# Refining a minibinder against a redoxin domain protein

The target is a redoxin domain-containing protein from a Betaproteobacteria bacterium, and its sequence may represent one domain of the full protein.

Target sequence: MAGLAARAGRCWARLGLIVVLGFAGASHAAAPVTGKLVVPATAAVAPLELRDMAGKLHRLSDYRGKVVLVNFWASWCEPCRDEMPSMNVLKQRMDGIRKDAFVVLAVNYAENEIRIGTFLQQQPLDFPVLLDPFSEVWRAWKPGLLPASFLIGRDGGLRYRVLGELDWAGPEAERAVRGLMQEKP

Starting minibinder, 63 residues: MSRRRFIIYDLDTGEERYVDEEELRRMMDLLRGSRNIVVADEDADNLEELLAQLREVRERRRR

This is the structural model for those sequences.
């Protein structure tokens, strides 16, 4: 019973700048983070060109005509792991409507193949895992935090951002993706 | 910019820790699941919005 997970004492390694978050309150176990679909100010999308774990090259432009969920994650990121099963559920539902019209690309943040492979042995994913070991896509896309997700329309334009964990099998996400699947390419 | 910095935000305690990329990788290698951590890019254009969202999430978790 000894305060295991909740005893993470305050570690103020801040360089004494952003004092806006100078408080560290006690934390309790809580519900998962719920992100929001946000319409971005611009539809412009940075390039994406990465290899997956099998060595296959993926370019975002190769997915024109499809709705793409670009998800940024890392194996150590608990909320990233928590939301991924709902992405599988959403993918399966959309495949039931029109196979391969909705694609998930899981961009790994800065981990090597050994670390990623170890994780995938314990939690297999039904969609491509892309390697960004030098954080080039991370820097260009500027997600800001993990997890972060971007919904790309059939014309290659950015339609939604999600910062933080989302239930992708929930009605808001499903309506958004179905709506994007019905847009003209 | 060879020295990117990140903010490790602990949703359970509210602690913030500024780390460079090498320290981030080392700390994440030492940590295993069960930690409610979000990693924010210190140079993110929307950093203030991100931090406000994290604070609200943490407040909900405390309820």

The site on the target combines loops, helices and strands. It offers aromatic rings at W76, Y109 and W138, and nonpolar surface at P79, L145, L146, P147 and L163. Its charged residues include the acidic E78, D82 and E165 and the basic R81, R115, R139, K142 and R161.

Every structure and outcome here comes from computation, and nothing has been measured. Each variant is built on the best design so far, called the template, and compared with it. Replacements always refer to the binder. The first template is the starting design, which the prediction cannot place reliably on the target.

## 1. R25N and R61V

With R25N in the first helix and R61V in the second, the variant ranks lower. Two long, positive side chains give way to a short amide and a small branched hydrocarbon. Neither design docks convincingly, so contacts cannot explain the decline. The starting design remains the template.

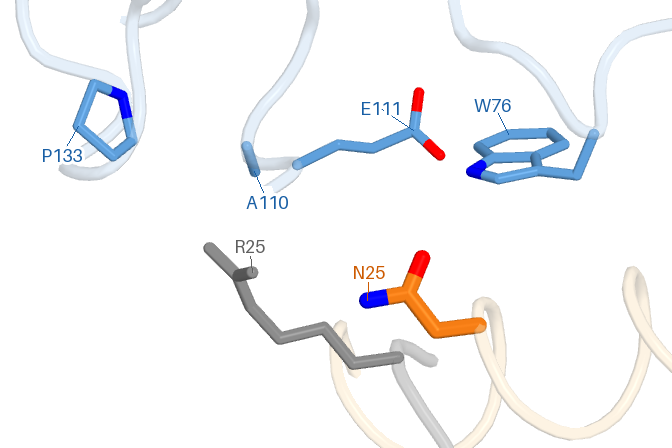
R25N near target W76, A110, E111 and P133, with the old side chain in gray, the new one in orange and the target's residues in blue. Throughout, dashed lines are the polar contacts of just the one model drawn; the discussion ignores those that don't recur across predictions.

## 2. M28E and L50E

Computed binding goes down when M28E and L50E are made together. Each puts a negative charge in place of a hydrophobic side chain, M28E in the first helix and L50E in the second. The binder's position is still uncertain, and the effects of the replacements cannot be separated. The pair is discarded.

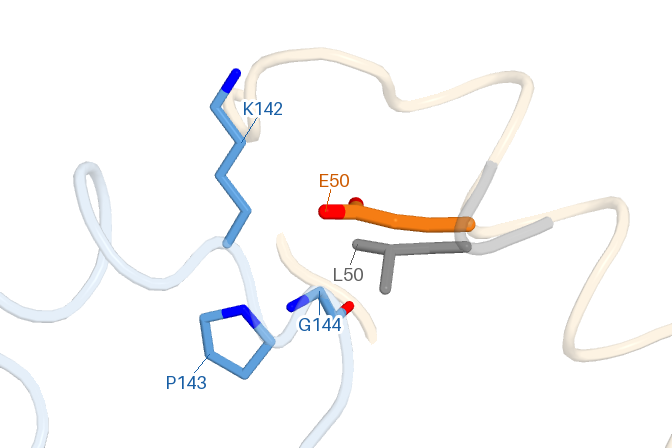
L50E beside target K142, P143 and G144, with the old binder laid onto the new pose.

## 3. E21Q and V57L

The pairing of E21Q and V57L leaves the ranking about where it was. Both are mild changes: one removes a charge from the first helix while preserving shape, and the other lengthens a hydrophobic side chain in the second. There is no dependable interface before or after, and the template stays.

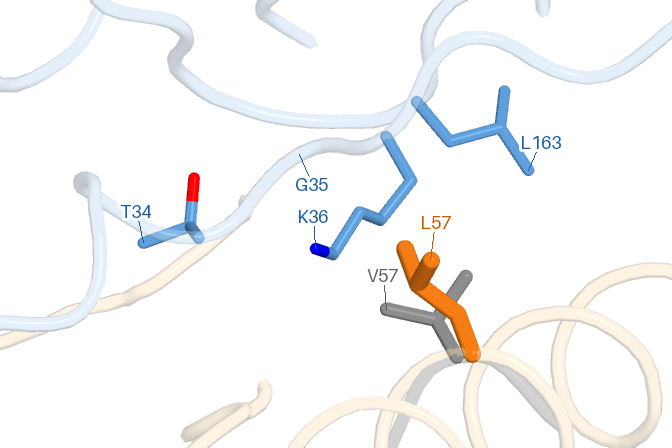
V57L near target T34, G35, K36 and L163, with the old binder overlaid on the new pose.

## 4. R5W and Y18I

R5W in the first strand, combined with Y18I in the second, ranks lower than the template. The binder gains a large aromatic ring at one position and loses a ring at the other. With the docking still unresolved, no particular contact can be blamed, and neither replacement is kept.

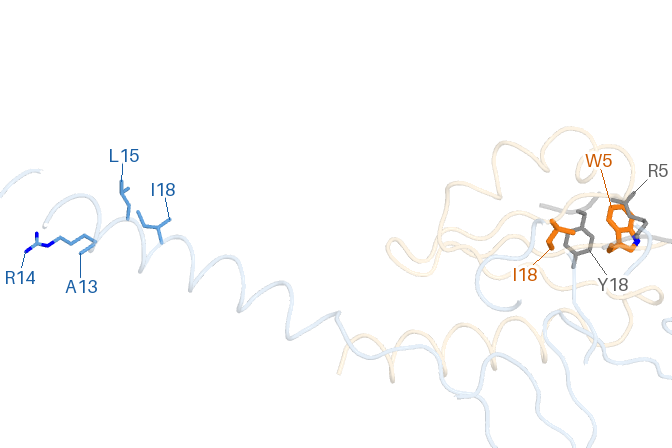
Y18I and R5W, drawn with target A13, R14, L15 and I18.

## 5. Y18W

Y18W on its own also sends computed binding down. Tryptophan keeps this second-strand position aromatic, but is bulkier and lacks the hydroxyl. Again the model offers no trustworthy contacts to explain the result, and the binder retains Y18.

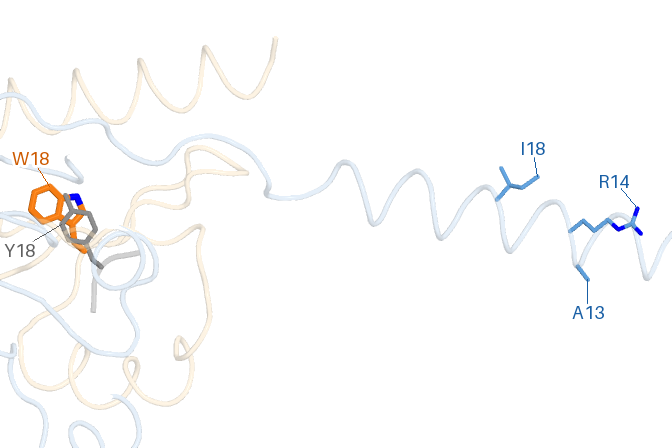
Y18W alongside target A13, R14 and I18.

## 6. S34N and V38F

The variant carrying S34N in a loop and V38F in the third strand ranks higher. For the first time, the binder settles into a well-defined position. Its new F38 rests against target T34 and P79, while its N34 only grazes target E78 and P79.

A phenyl ring can cover more of a proline ring and a threonine methyl group than valine can, so F38 plausibly helps anchor the complex. The replacements arrive together, however, and neither can take sole credit. Both enter the template.

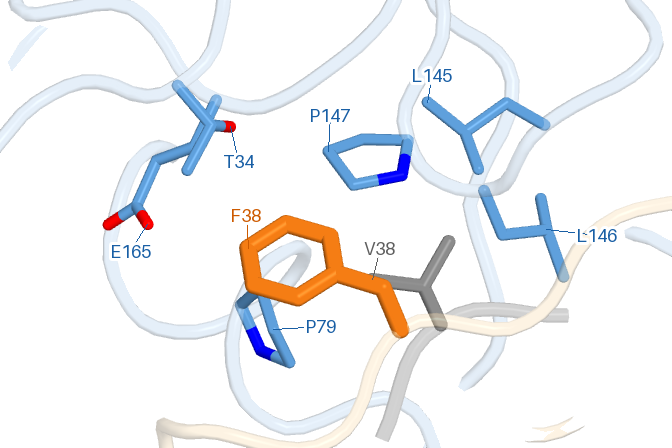
V38F among target T34, P79, L145, L146, P147 and E165.

## 7. L11V

Shortening a loop residue with L11V lowers the ranking. The binder's L11 makes only glancing contact with target T34, yet with valine the complex is no longer predicted reliably. So faint a contact does little to explain this; leucine may instead support the binder's own shape. L11 stays.

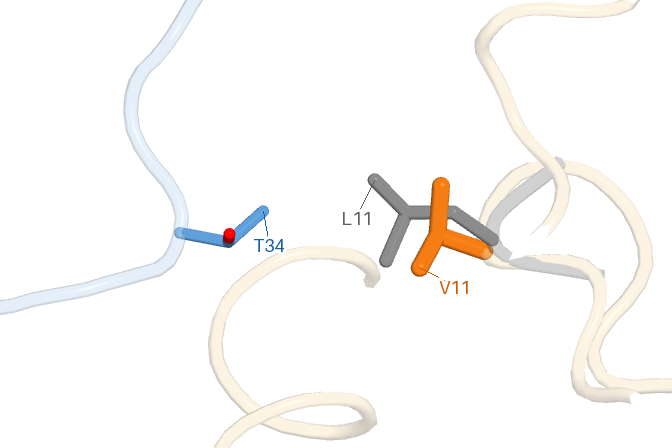
L11V and target T34, with the variant laid onto the earlier design's pose.

## 8. E21L and R35V

Computed binding drops sharply with E21L in the first helix and R35V in a loop. In the template, binder E21 hydrogen-bonds to target Y109. Binder R35 lies against target E78 and D82, forming a salt bridge with D82.

Leucine and valine side chains can make neither polar interaction, and the variant has no settled binding mode. Either loss could be responsible, or both. The template is unchanged.

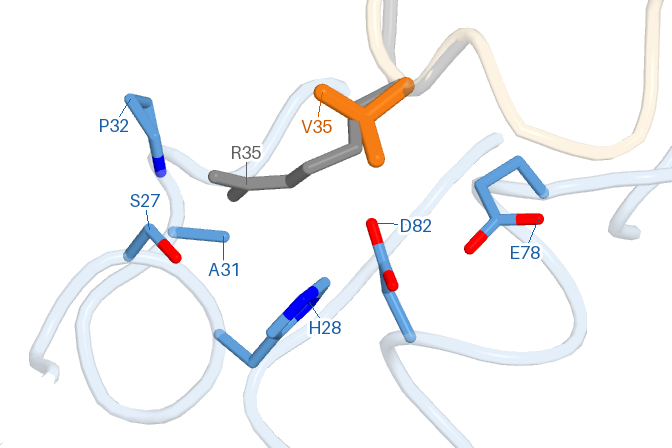
R35V near target S27, H28, A31, P32, E78 and D82, with the variant superimposed on the earlier design's pose.

## 9. M28E

Made alone on the current template, M28E ranks far higher. The binder's M28, in the first helix, lies against target W76 and R115. Glutamate preserves the packing against W76, adds a hydrogen bond to it, and forms a salt bridge with R115.

This suits a spot where an aromatic ring sits beside a positive charge: glutamate's carbon stem can touch the ring while its carboxylate finds polar partners. Those gains apparently outweigh the nearby like charge of target E111.

Variant 2 also contained M28E and ranked lower, but it included L50E and used a template with no stable docking. A replacement's value can be hidden by its partner or its background. E28 is carried forward.

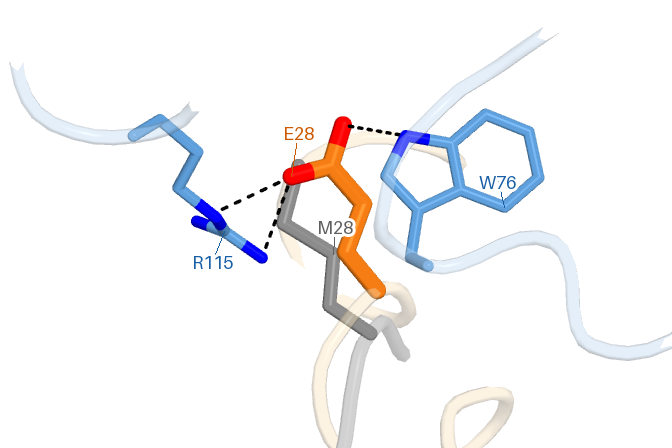
M28E with target W76 and R115.

## 10. L31E

L31E, one turn farther along the same helix, brings a steep fall in computed binding. The binder's L31 nestles against target W76, and with glutamate the docking becomes uncertain.

The replacement probably trades useful hydrophobic cover for a charge that is poorly accommodated. Positions 28 and 31 touch the same tryptophan, yet respond to glutamate in opposite ways. The template keeps L31.

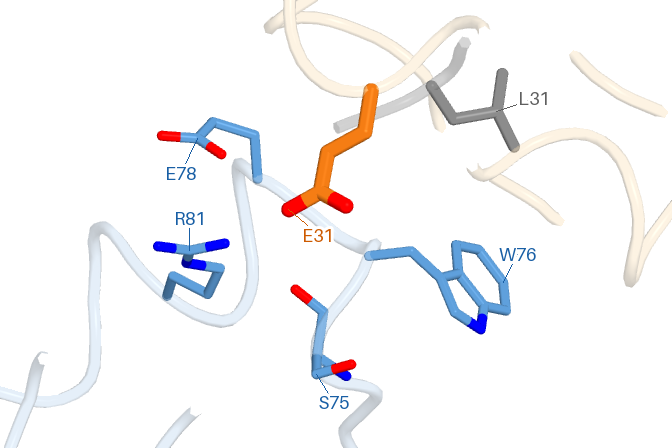
L31E near target S75, W76, E78 and R81, with the variant placed on the earlier design's pose.

## 11. D41V and R61W

Together, D41V in the third strand and R61W in the second helix rank far lower. Binder D41 contacts target W138 and G144, hydrogen-bonding to the former and pairing backbone to backbone with the latter. Binder R61 leans on target P32, hydrogen-bonds to its backbone, and makes a salt bridge with target E165.

Both replacements remove a charged partner, and the prediction no longer fixes the binder in place. Lost polar interactions are a likely cause, although the damage cannot be divided between the positions. Both are dropped.

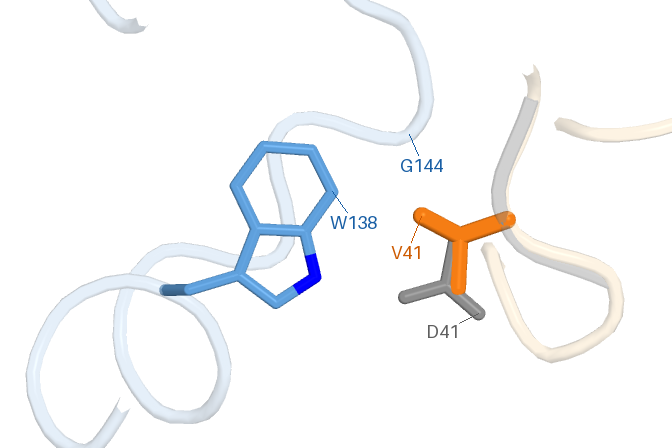
D41V beside target W138 and G144, with the variant laid onto the earlier design's pose.

## 12. R35Y

With R35Y, computed binding goes down a long way. The binder's loop arginine touches target E78 and forms a salt bridge with D82. Tyrosine lies against both acidic residues but has no positive charge to offer them.

Elsewhere, binder F6 loses its packing with target Y109, and binder D41 loses its packing with target W138. Filling the space beside an acidic patch appears to be a poor substitute for matching its charge. R35 is retained.

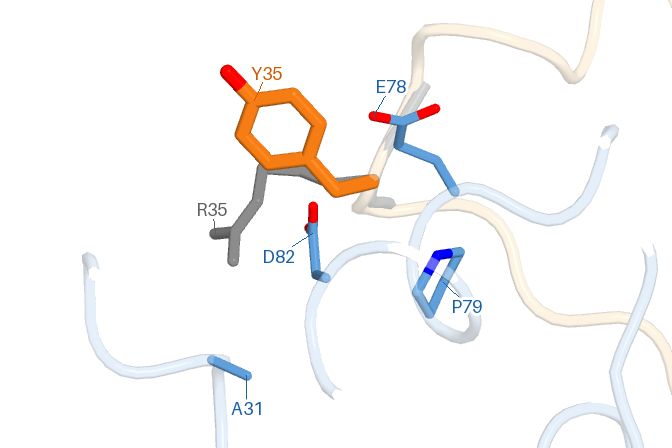
R35Y with target A31, E78, P79 and D82.

## 13. I37L

I37L, a change of branching in the third strand, ranks higher. Old and new side chains alike merely brush target P79, so direct contact does not explain the gain.

The differences appear elsewhere. Binder R32 gains a backbone-to-backbone hydrogen bond with target W76, binder F38 reaches target E165, and binder E28 is no longer close to the like charge of target E111. Leucine may subtly adjust how the binder sits. This variant becomes the template.

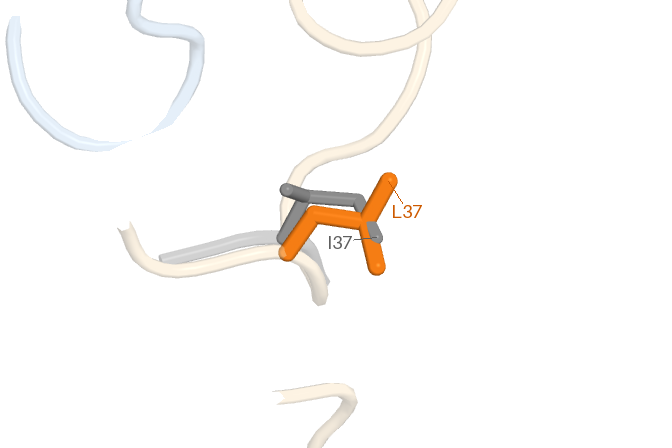
I37L, with no target residue close enough to be drawn.

## 14. R35Y

On the template containing L37, R35Y again ranks far lower. As before, tyrosine contacts target E78 and D82 but forfeits the salt bridge to D82. This time, binder R4 also loses its hydrogen bond to target Y109, and binder F38 loses contact with target E165.

The distant losses differ between the backgrounds, while the missing salt bridge is common to both. That strengthens the inference that position 35 needs its positive charge, and arginine stays.

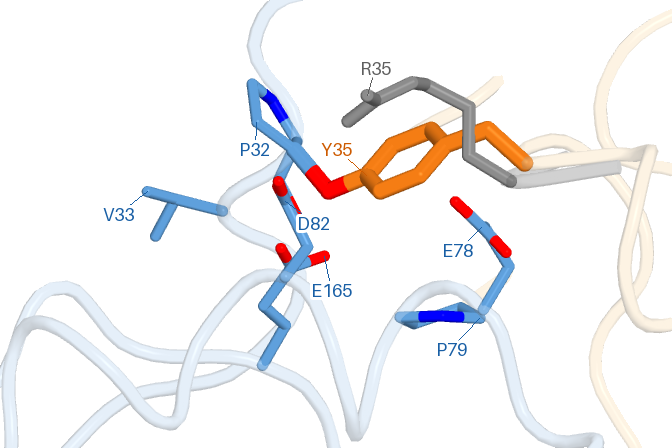
R35Y amid target P32, V33, E78, P79, D82 and E165.

## 15. Q53N

Q53N in the second helix makes little difference to computed binding. The binder's Q53 hydrogen-bonds to the backbone of target T34 and L163. The shorter asparagine gives up those bonds and only skims target K36, while binder L50 loses contact with target L163.

Since the ranking holds, glutamine's hydrogen bonds seem to add little net benefit, perhaps because water can satisfy the same groups. The template keeps Q53.

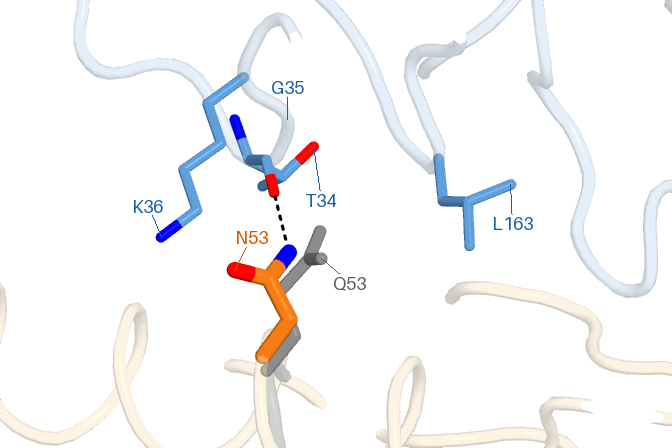
Q53N near target T34, G35, K36 and L163.

## 16. L50I and Q53M

Computed binding goes up with L50I and Q53M, both in the second helix. Binder I50 sits against target G144, L145 and L163, just as leucine does. Binder M53 exchanges glutamine's hydrogen bonds for packing against target T34 and L163. Binder E49 also gains a salt bridge with target R161, while binder F38 loses its contact with target E165.

A flexible, nonpolar methionine plausibly suits this surface, consistent with the dispensable hydrogen bonds in variant 15. Neither replacement is tested alone, so the gain belongs to the pair, and both are kept.

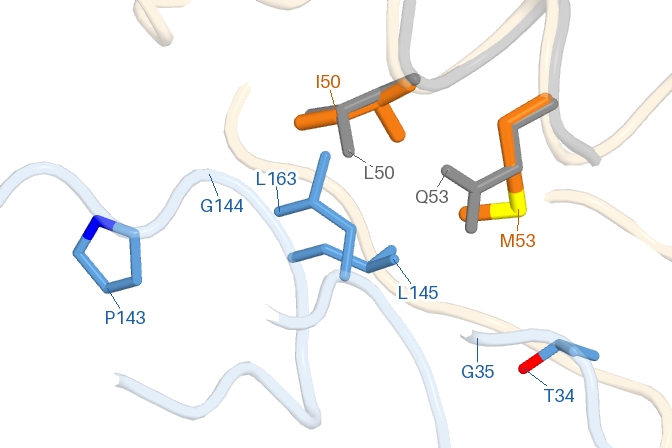
L50I and Q53M with target T34, G35, P143, G144, L145 and L163.

## The resulting design

Variant 16 is the best overall. It carries M28E, S34N, I37L, V38F, L50I and Q53M, ranks far higher than the starting design, and has a confidently predicted interface.

Final sequence: MSRRRFIIYDLDTGEERYVDEEELRRMEDLLRGNRNLFVADEDADNLEEILAMLREVRERRRR

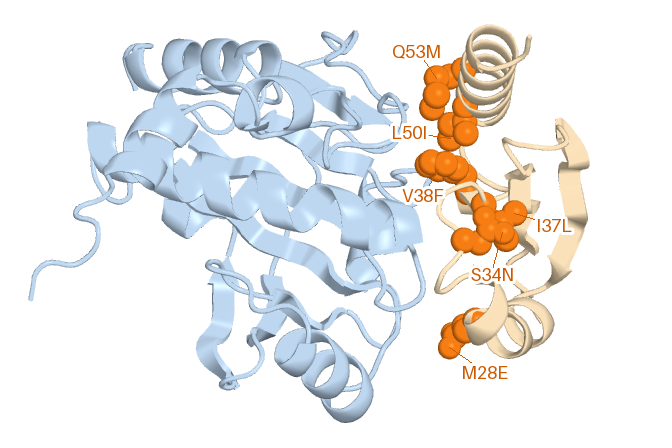
The whole final complex, with the target in pale blue, the binder in pale orange and the side chains that differ from the start as orange spheres.

## What this target wants from a binder

The predictions favor surrounding target W76 with mostly hydrophobic contacts, supplied by binder L24, L31 and V39, with R32 adding packing and a backbone hydrogen bond. Matched charges flank this center: glutamate at binder position 28 pairs with target R115, and arginine at 35 pairs with target D82. These charges have the clearest support from single replacements.

The binder's third strand provides another anchor. Aromatic F38 covers target T34, P79, L145 and P147, while V39 and D41 make backbone hydrogen bonds with target L146 and G144, respectively. D41 also hydrogen-bonds to target W138. Leucine is preferred to isoleucine at binder position 37, probably for indirect reasons.

In the second helix, the models favor nonpolar side chains, with binder I50, M53 and V57 spread over target T34, G144, L145 and L163. Around the edges, binder D45 and E49 pair with target K142 and R161, and binder R4, F6 and E21 engage target Y109. These contacts are less directly tested.

The predictions argue against glutamate at binder position 31, removing the positive charge at 35, and shortening L11 to valine. Hydrophobic replacements at binder E21, D41 and R61 also call for caution, although their large losses in computed binding come only from paired changes.